User: The target is the fructose-specific IIA component of the PTS system from Halanaerobium.

Target sequence: MKITEMIDKNLIDLDLNIDNKTDALSKIVHLLKKEDKIKSEDKFLAKIIEREREGSTGFGRGIAVPHGKSETVNELSLAIVRLNKGIEYHSMDGRKVNLIFMVADYQGYSPEYLKLVSKLVSWLRDNEFREDLLSAENKSEFFELFRKKEESL

Starting nanobody sequence: EVQLLESGGGLVQPGGSLRLSCAASGFPIFFYSMSWVRQAPGKGPEWVSGIYPFGGGTYYADSVKGRFTISRDNSKNTLYLQMNSLRAEDTAVYYCARIISGRDLLGYKYRGQGTLVTVSS

Here is the predicted structure of the unmutated complex.
């Protein structure tokens, strides 16, 4: 499966104005519920928080990949938000987070999920690609950056 | 339950090499920040190296940069530390750990029992 096949413009929210980790995670879970990707906001948020307490999903360079597995997930889903202002996330490199990629998974760490997340993280190590994502003016431009990246490979 | 089991320690001459292994069970290591921490006899713990989740990269204490390489094999759920150009000051018990926060690299959630590395002439 291609990353662009997982990306839904309705699950992208650019320029989110939130100043803390908990509220950011809650808003992203709400977006997943609004788009019917999960059956229960409260149950899925609890799984996200439970995972974050096991160790920060902020892997550095302003990126976090919060994730949860729950039987209340309707399908493997990816929600993407960009924050206007970096938030404290206790990331491994000490940097604040500007881009959050939340993954909702039904049960377990599926091979499909592992492949997609590995590819996504590989792309996000490219400084130019990250800067382009941070500079995109709208959802269509943001989505096209992923599409172009996938086609050039 | 989460378990971490270190192995591969031993006695080695200065300039030598060792590869440490950490077998993890109860969780998939790919999704967690993992690190190596060492403790010399009578000293406090010292962070050595870490690896980000999702293949996000590796990072090292200045004292080991260029000599040590952290890696993992997700199919074996195993973390590795390749130690080259060993020095007497590298003598310690080495632990692998699951790290809670990048702001406190010694604030680990879990660690194993450790494996002793002795570097001596």
């Amino acid at each position: 499966m291609k990353i662009t096949e997982m990306i839904d413009k309705n699950l992208i929210d650019l320029d989110l104005n939130i100043d803390n980790k908990t509220d950011a995670l809650s808003k992203i879970v709400h977006l997943l519920k609004k788009e019917d990707k999960i059956k229960s906001e409260d149950k899925f948020l609890a799984k996200i928080i439970e995972r974050e307490r096991e160790g920060s999903t902020g892997f550095g360079r302003g990126i976090a990949v919060p994730h949860g597995k729950s039987e209340t997930v309707n399908e493997l889903s990816l929600a993407i938000v960009r924050l206007n202002k970096g938030i404290e996330y206790h990331s491994m490199d000490g940097r604040k987070v500007n881009l959050i990629f939340m993954v909702a998974d039904y049960q377990g760490y599926s091979p499909e999920y592992l492949k997609l997340v590995s590819k996504l993280v590989s792309w996000l190590r490219d400084n130019e690609f990250r800067e382009d994502l941070l500079s995109a003016e709208n959802k269509s431009e943001f989505f096209e950056l992923f599409r172009k990246k996938e086609e050039s490979l | 339950e989460v378990q971490l089991l270190e192995s591969g320690g031993g006695l080695v001459q200065p300039g030598g090499s060792l590869r440490l292994s950490c077998a993890a069970s109860g969780f998939p290591i790919f999704f967690y920040s993992m690190s190596w921490v060492r403790q010399a006899p009578g000293k406090g713990p010292e962070w050595v190296s870490g690896i980000y989740p999702f293949g996000g990269g590796t990072y090292y204490a200045d004292s080991v940069k260029g000599r040590f390489t952290i890696s993992r094999d997700n199919s074996k759920n195993t973390l590795y530390l390749q130690m080259n150009s060993l020095r007497a000051e590298d003598t310690a018990v080495y632990y692998c750990a699951r790290i809670i926060s990048g702001r406190d690299l010694l604030g680990y959630k879990y660690r194993g029992q450790g494996t002793l590395v002795t570097v001596s002439s």

Expert: All structures and outcomes discussed here are computed predictions, plausible but not confirmed by measurement.

User: Numbering each chain sequentially, what does Tyr32Arg/Gly56Arg do to the binder?

Expert: Tyr32 lies in the binding loop CDR1 and Gly56 in CDR2. Their contacts are unknown, because the starting design cannot be placed reliably on the target. The mutant underperforms in silico. Its placement is also uncertain, so no contact explains the loss, and the start remains the running best.

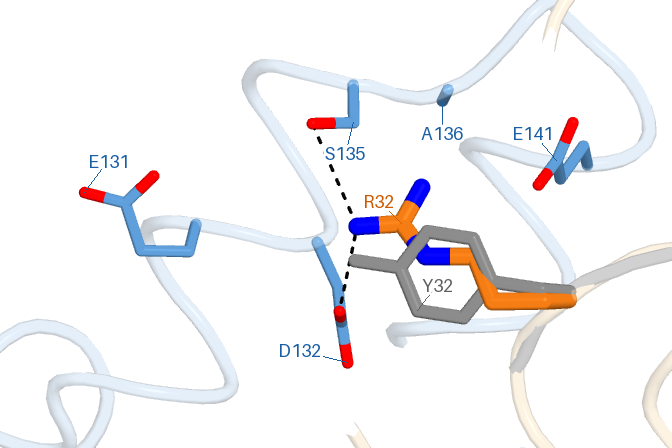
Tyr32Arg near target Glu131, Asp132 and Glu141, with the old binder laid onto the new pose, the old side chain gray, the new one orange and target residues blue. The close-ups each come from a single predicted structure, whose polar contacts are dashed; the text counts only contacts that most of the models share.

User: What about Ser101Phe in CDR3?

Expert: Ser101 has no assignable partner. Replacing this small polar residue with an aromatic one is predicted to weaken binding. There is still no dependable pose to suggest why, and the edit is dropped.

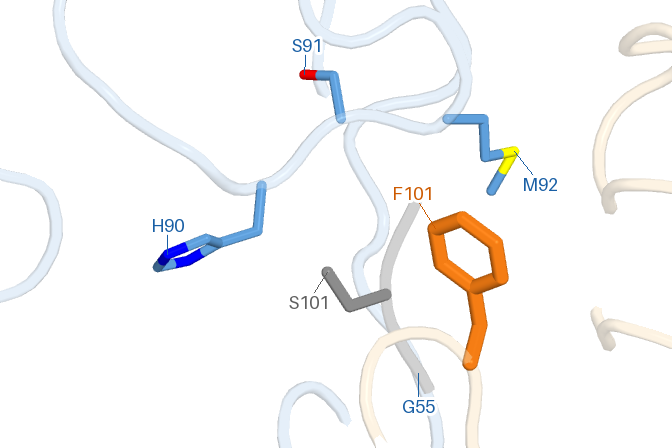
Ser101Phe with target Gly55, His90, Ser91 and Met92.

User: And Tyr32Thr?

Expert: This trades the CDR1 ring, its partners undefined, for a short side chain. The mutant underperforms the start in silico. Its pose is unresolved too, though the result hints that the tyrosine is useful. Tyr32 stays.

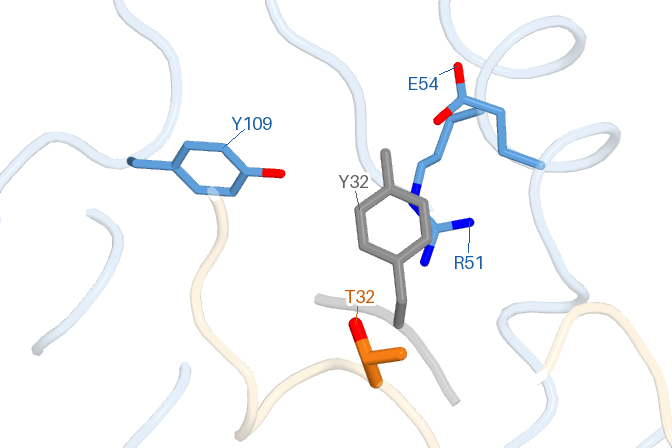
Tyr32Thr with target Arg51, Glu54 and Tyr109.

User: How does Phe54Glu/Tyr59Asn fare?

Expert: Two CDR2 aromatics with uncertain contacts give way to smaller, more polar residues. Together the edits are predicted to weaken binding and are discarded. Lost hydrophobic surface may matter, but no reliable structure supports that guess.

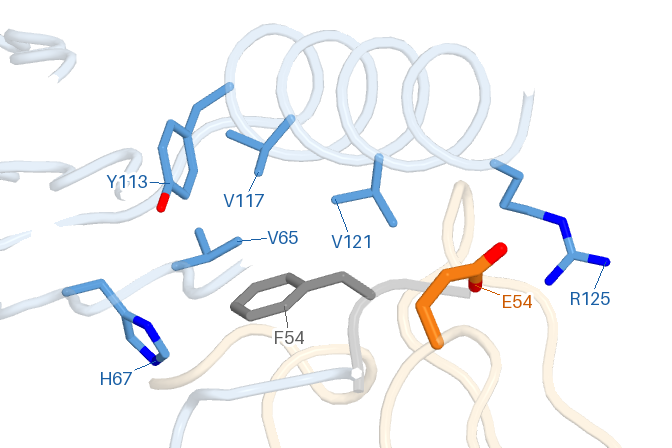
Phe54Glu with target Val65, His67, Val117 and Val121.

User: What happens with Tyr52Phe?

Expert: This removes the hydroxyl from a CDR2 residue whose partners are so far unknown. The mutant outperforms the start in silico and becomes the running best. It has a credible pose, with Phe52 against target Phe59, Gly60, Met92 and Asp93. That patch may lack room for a hydroxyl at the tip of the ring.

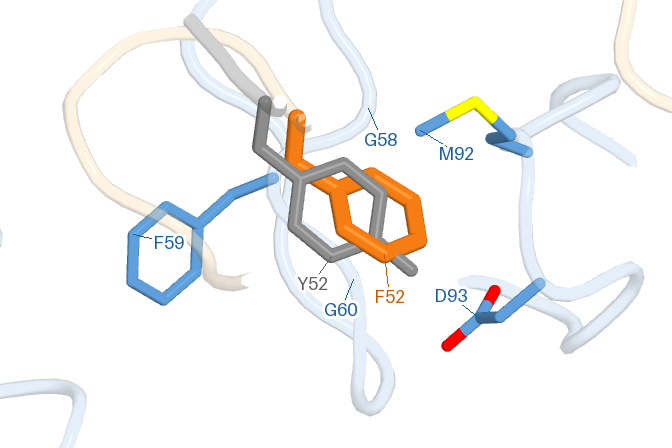
Tyr52Phe with target Phe59, Gly60, Met92 and Asp93.

User: And Ile99Pro?

Expert: In CDR3, Ile99 only grazes target Glu54 and Gly55. Proline is predicted to strengthen binding and is carried forward. Both Pro99 and binder Tyr59 now rest on target Met92. Proline restricts the backbone, so it may hold the loop in a shape that suits this surface.

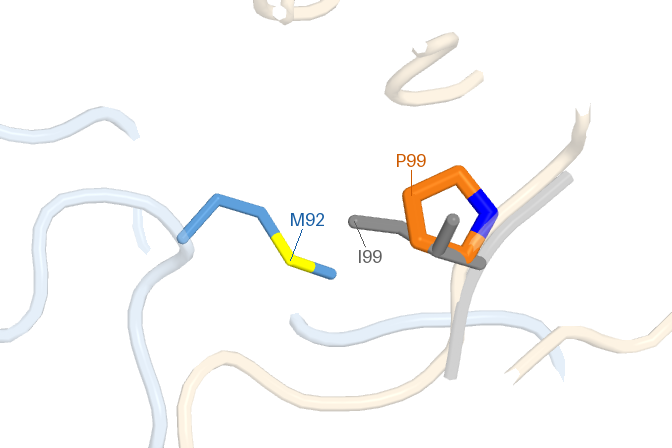
Ile99Pro with target Met92.

User: What does Phe54Leu/Leu105Met do?

Expert: Phe54 nestles among target Phe59, His67, Tyr113, Val117 and Val121, while Leu105 in CDR3 leans on target Met92. The mutant roughly ties with the running best in silico and is not adopted. Leu54 contacts target Val65 and Val117, and Met105 scarcely reaches Met92. Binder Pro53 gains contact with target Thr57, perhaps offsetting the lost packing.

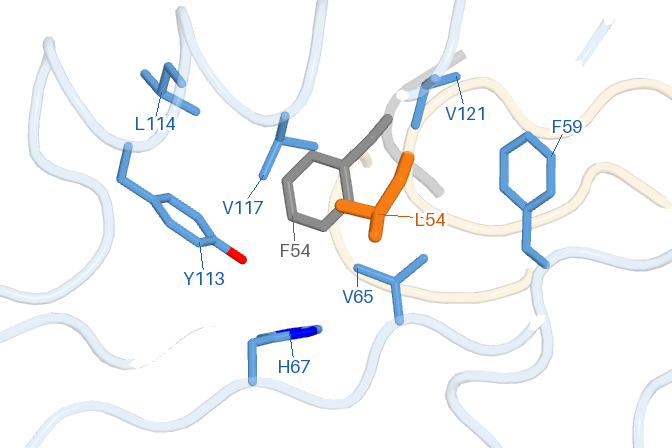
Phe54Leu with target Phe59, Val65, His67, Tyr113, Val117 and Val121.

User: How about Pro53Leu/Ile100Leu?

Expert: Pro53 in CDR2 touches target Phe59, and Ile100 in CDR3 shares a backbone hydrogen bond with target Ser56. The pair is predicted to strengthen binding, and both edits are kept.

Leu53 spans target Thr57 and Phe59, while Leu100 retains the backbone bond and lies against target Glu54. Binder Tyr32 gains a hydrogen bond to Glu54 as binder Arg98 and Lys109 lose their salt bridges to it. Binder Tyr59 reaches target Asp93, and binder Leu105 leaves target Met92. Closer packing may outweigh the losses, though neither edit can be credited alone.

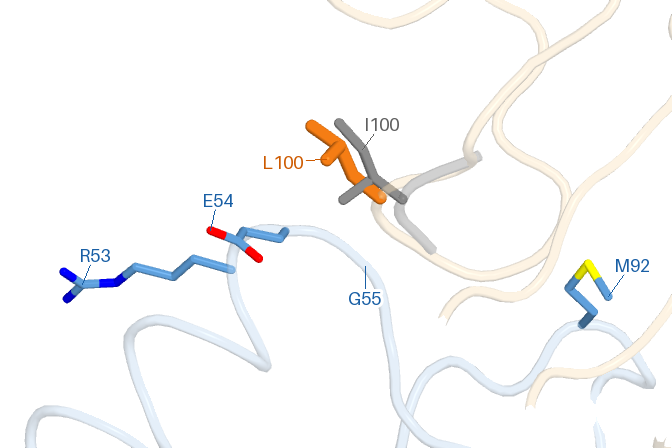
Ile100Leu with target Arg53, Glu54, Gly55 and Met92.

User: What is the effect of Tyr32Asp?

Expert: Tyr32 lies against target Arg51 and Glu54, hydrogen bonding to the latter. Aspartate is predicted to weaken binding sharply, so tyrosine stays. Asp32 forms a salt bridge with Arg51, and binder Arg98 and Lys109 regain theirs with Glu54, although Arg98 loses its hydrogen bond to that residue's backbone. Charge pairs apparently cannot replace the tyrosine's packing and hydrogen bond, perhaps because charged groups pay heavily for shedding water.

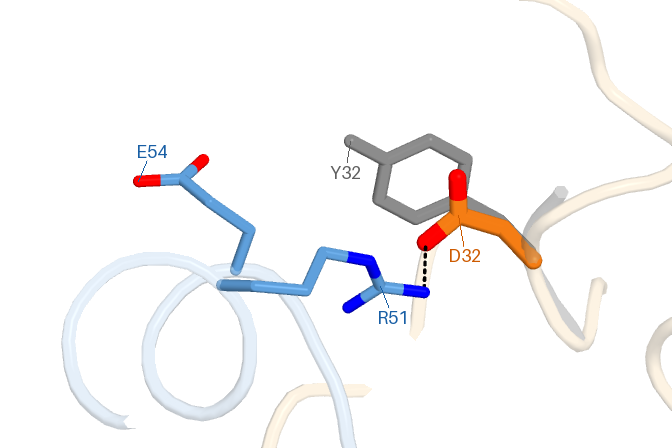
Tyr32Asp with target Arg51 and Glu54.

User: And Met34Gln?

Expert: Met34 in CDR1 makes only glancing contact with target Met92. Predicted binding is essentially unchanged, and the running best stands. Gln34 is equally peripheral, which probably explains the tolerance, even though binder Leu53 slips off target Phe59.

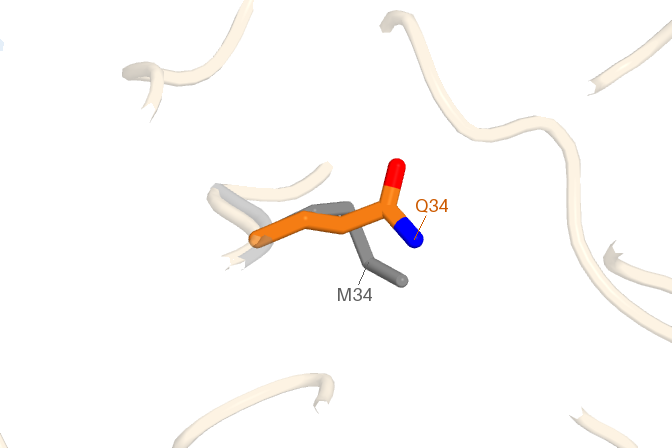
Met34Gln, with no target residue close enough to draw.

User: What does Gly50Val change?

Expert: Gly50 in CDR2 just brushes target Met92. The mutant performs about the same in silico, so glycine is retained. Val50 and binder Leu105 settle against Met92, but binder Ser33 leaves it. At target Glu54, salt bridges from binder Arg98 and Lys109 replace the contacts of binder Tyr32. The gains and losses seem to cancel.

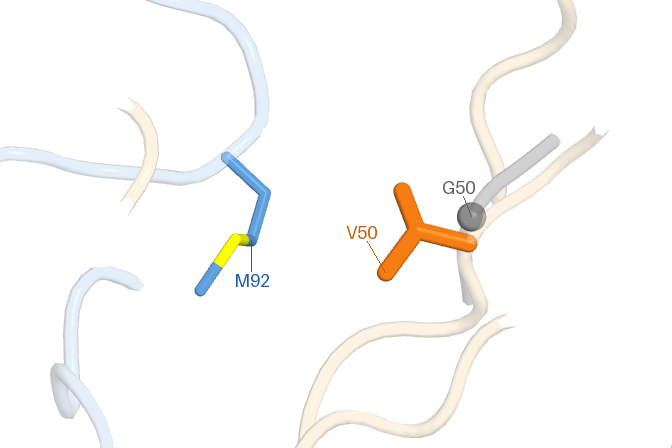
Gly50Val with target Met92.

User: How does Gly57Phe/Ser101Asp compare?

Expert: Gly57 in CDR2 hardly reaches target Arg125, and Ser101 only skims target His90. This mutant outperforms the running best in silico and replaces it. Phe57 covers target Phe59, Arg61 and Arg125, while Asp101 sits against His90. Binder Leu105 returns to target Met92, though binder Tyr59 and Leu100 lose their packing on target Asp93 and Glu54, respectively. Aromatic rings pack well along arginines, which could help here, but either edit may contribute.

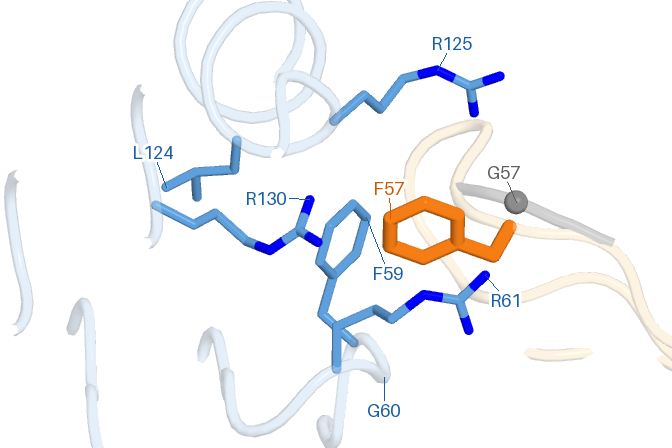
Gly57Phe with target Phe59, Arg61 and Arg125.

User: What about Phe57Tyr?

Expert: This adds a hydroxyl to the ring lying on target Phe59, Arg61 and Arg125. The edit is predicted to weaken binding and is dropped. Tyr57 touches target Phe59, Gly60 and Arg61 and hydrogen bonds to target Arg130, but gives up Arg125. Binder Pro99 and Leu105 also come off target Met92. Accommodating the hydroxyl probably costs more in packing than the new bond returns.

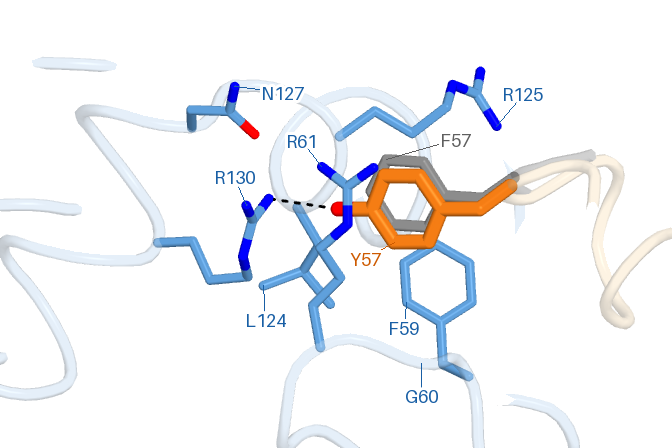
Phe57Tyr with target Phe59, Arg61, Arg125 and Arg130.

User: And Phe52Thr?

Expert: Phe52 rests on target Phe59, Gly60, Met92 and Asp93. Threonine outperforms it in silico and joins the running best. Thr52 still touches Phe59 and Met92 and adds a hydrogen bond to the Phe59 backbone. Binder Phe57 takes over Gly60, and binder Tyr59 contacts and hydrogen bonds to Asp93, while binder Ser33 and Pro99 lose Met92. Unlike the original tyrosine, threonine holds its hydroxyl near the main chain, which likely lets it bond while leaving room for its neighbours.

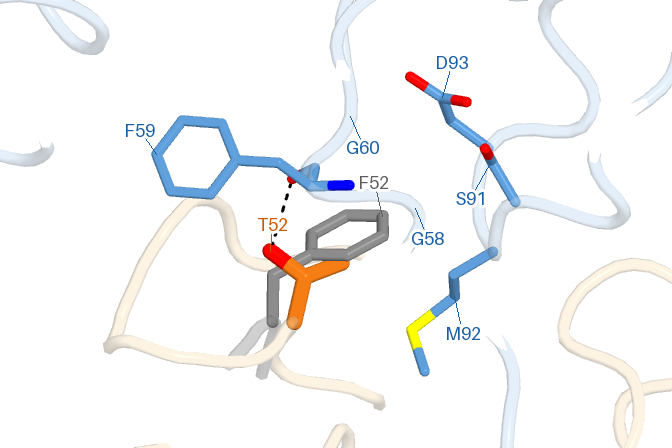
Phe52Thr with target Phe59, Gly60, Met92 and Asp93.

User: What happens with Phe31Ile/Gly56Tyr?

Expert: Phe31 in CDR1 fits against target Tyr109, Tyr113 and Leu114, and its backbone hydrogen bonds to target Arg51. The backbone of binder Gly56 bonds to target Arg125. In silico the mutant underperforms by a wide margin and is set aside.

Ile31 keeps the Arg51 bond but packs only against Tyr109. Binder Gly55 and Tyr56 make no backbone bonds to Arg125 now, binder Thr52 loses its bond to target Phe59, and binder Phe54 leaves target Val65. Reduced hydrophobic contact and a disturbed glycine-rich turn are both plausible causes, which this mutant cannot separate.

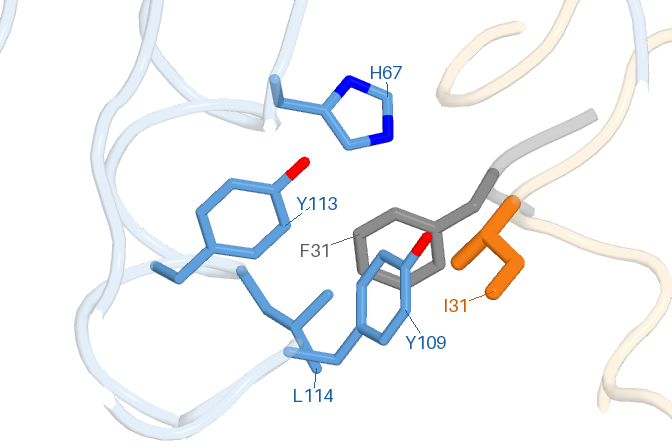
Phe31Ile with target His67, Tyr109, Tyr113 and Leu114.

User: How about Ile51Val?

Expert: Ile51 in CDR2 is only marginally in contact with target Met92. Shortening it leaves predicted binding about level, and isoleucine stays. Val51 is just as marginal, suggesting that this side chain does little at the interface.

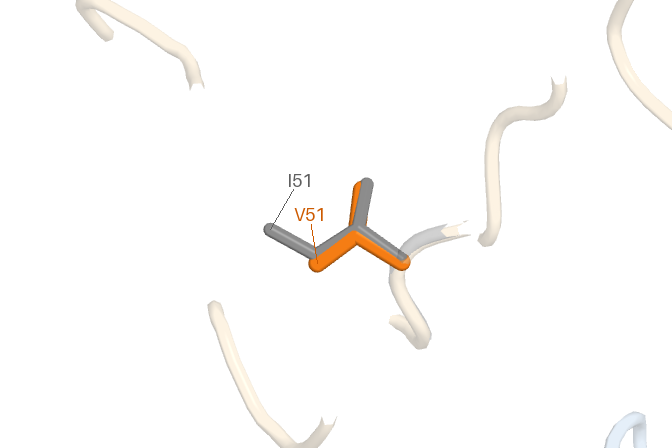
Ile51Val, with no target residue near enough to show.

User: What does Phe54Tyr/Phe57Arg do?

Expert: Phe54 sits among target Val65, His67, Val117 and Val121, and binder Phe57 lies across target Phe59, Gly60, Arg61 and Arg125. The edits are predicted to weaken binding greatly, and neither is kept.

Tyr54 retains the valines but loses His67, and it hydrogen bonds to target Tyr113 and, through its backbone, Arg125. Arg57 forms a salt bridge with target Asp93, but packs only against Arg61 and brings positive charge close to target Arg61 and Arg95. Binder Ser33 and Pro99 regain target Met92, while binder Asp101 loses a hydrogen bond to target His90. Repulsion and lost ring packing are likely costs, though a hydroxyl in the largely hydrophobic pocket may also hurt.

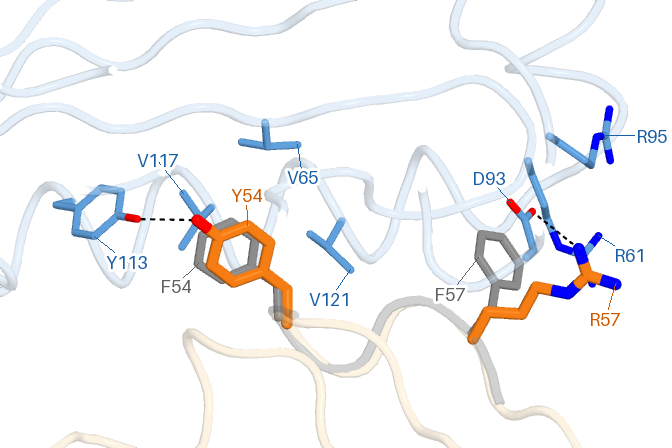
Phe54Tyr/Phe57Arg with target Arg61, Val65, Asp93, Arg95, Tyr113, Val117 and Val121.

User: Which design is best overall?

Expert: It is the one carrying Tyr52Thr/Pro53Leu/Gly57Phe/Ile99Pro/Ile100Leu/Ser101Asp. It far outperforms the start in silico, and its interface is predicted with confidence.

Final sequence: EVQLLESGGGLVQPGGSLRLSCAASGFPIFFYSMSWVRQAPGKGPEWVSGITLFGGFTYYADSVKGRFTISRDNSKNTLYLQMNSLRAEDTAVYYCARPLDGRDLLGYKYRGQGTLVTVSS

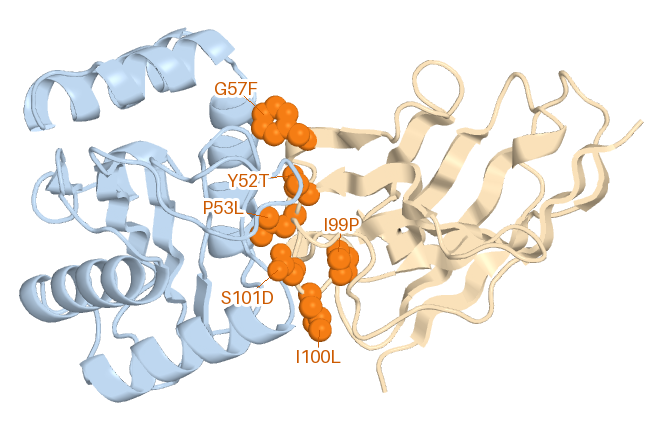
The whole final complex, with the target pale blue, the binder pale orange and side chains that differ from the start as orange spheres.

User: What does this target want from a binder?

Expert: The predictions favor aromatic packing supported by backbone hydrogen bonds. In CDR1, that means Phe31 against target Tyr109, Tyr113 and Leu114, and Tyr32 at target Arg51 and Glu54.

In CDR2, they favor a small hydrogen-bonding threonine at 52, with leucine at 53 and phenylalanine at 57, all gathered around target Phe59. A hydrophobic side chain at 54 meets the target's valines, binder Gly55 and Gly56 offer their backbones to target Arg125, and binder Tyr59 engages target Met92 and Asp93.

In CDR3, they favor Pro99, followed by Leu100 bonding to the backbone of target Ser56, then Asp101 and Gly102 bonding to target His90. The preferences at binder positions 31, 53, 54, 56 and 100, and for Asp101, rest on paired edits and are less certain.

The predictions argue against replacing binder Tyr32, putting phenylalanine at 101, adding a hydroxyl or positive charge at 57, or shrinking 31 while enlarging 56. The edits at 34, 50 and 51 make little difference. An extra salt bridge or hydrogen bond tends not to improve predicted binding when the surrounding packing is lost to make it.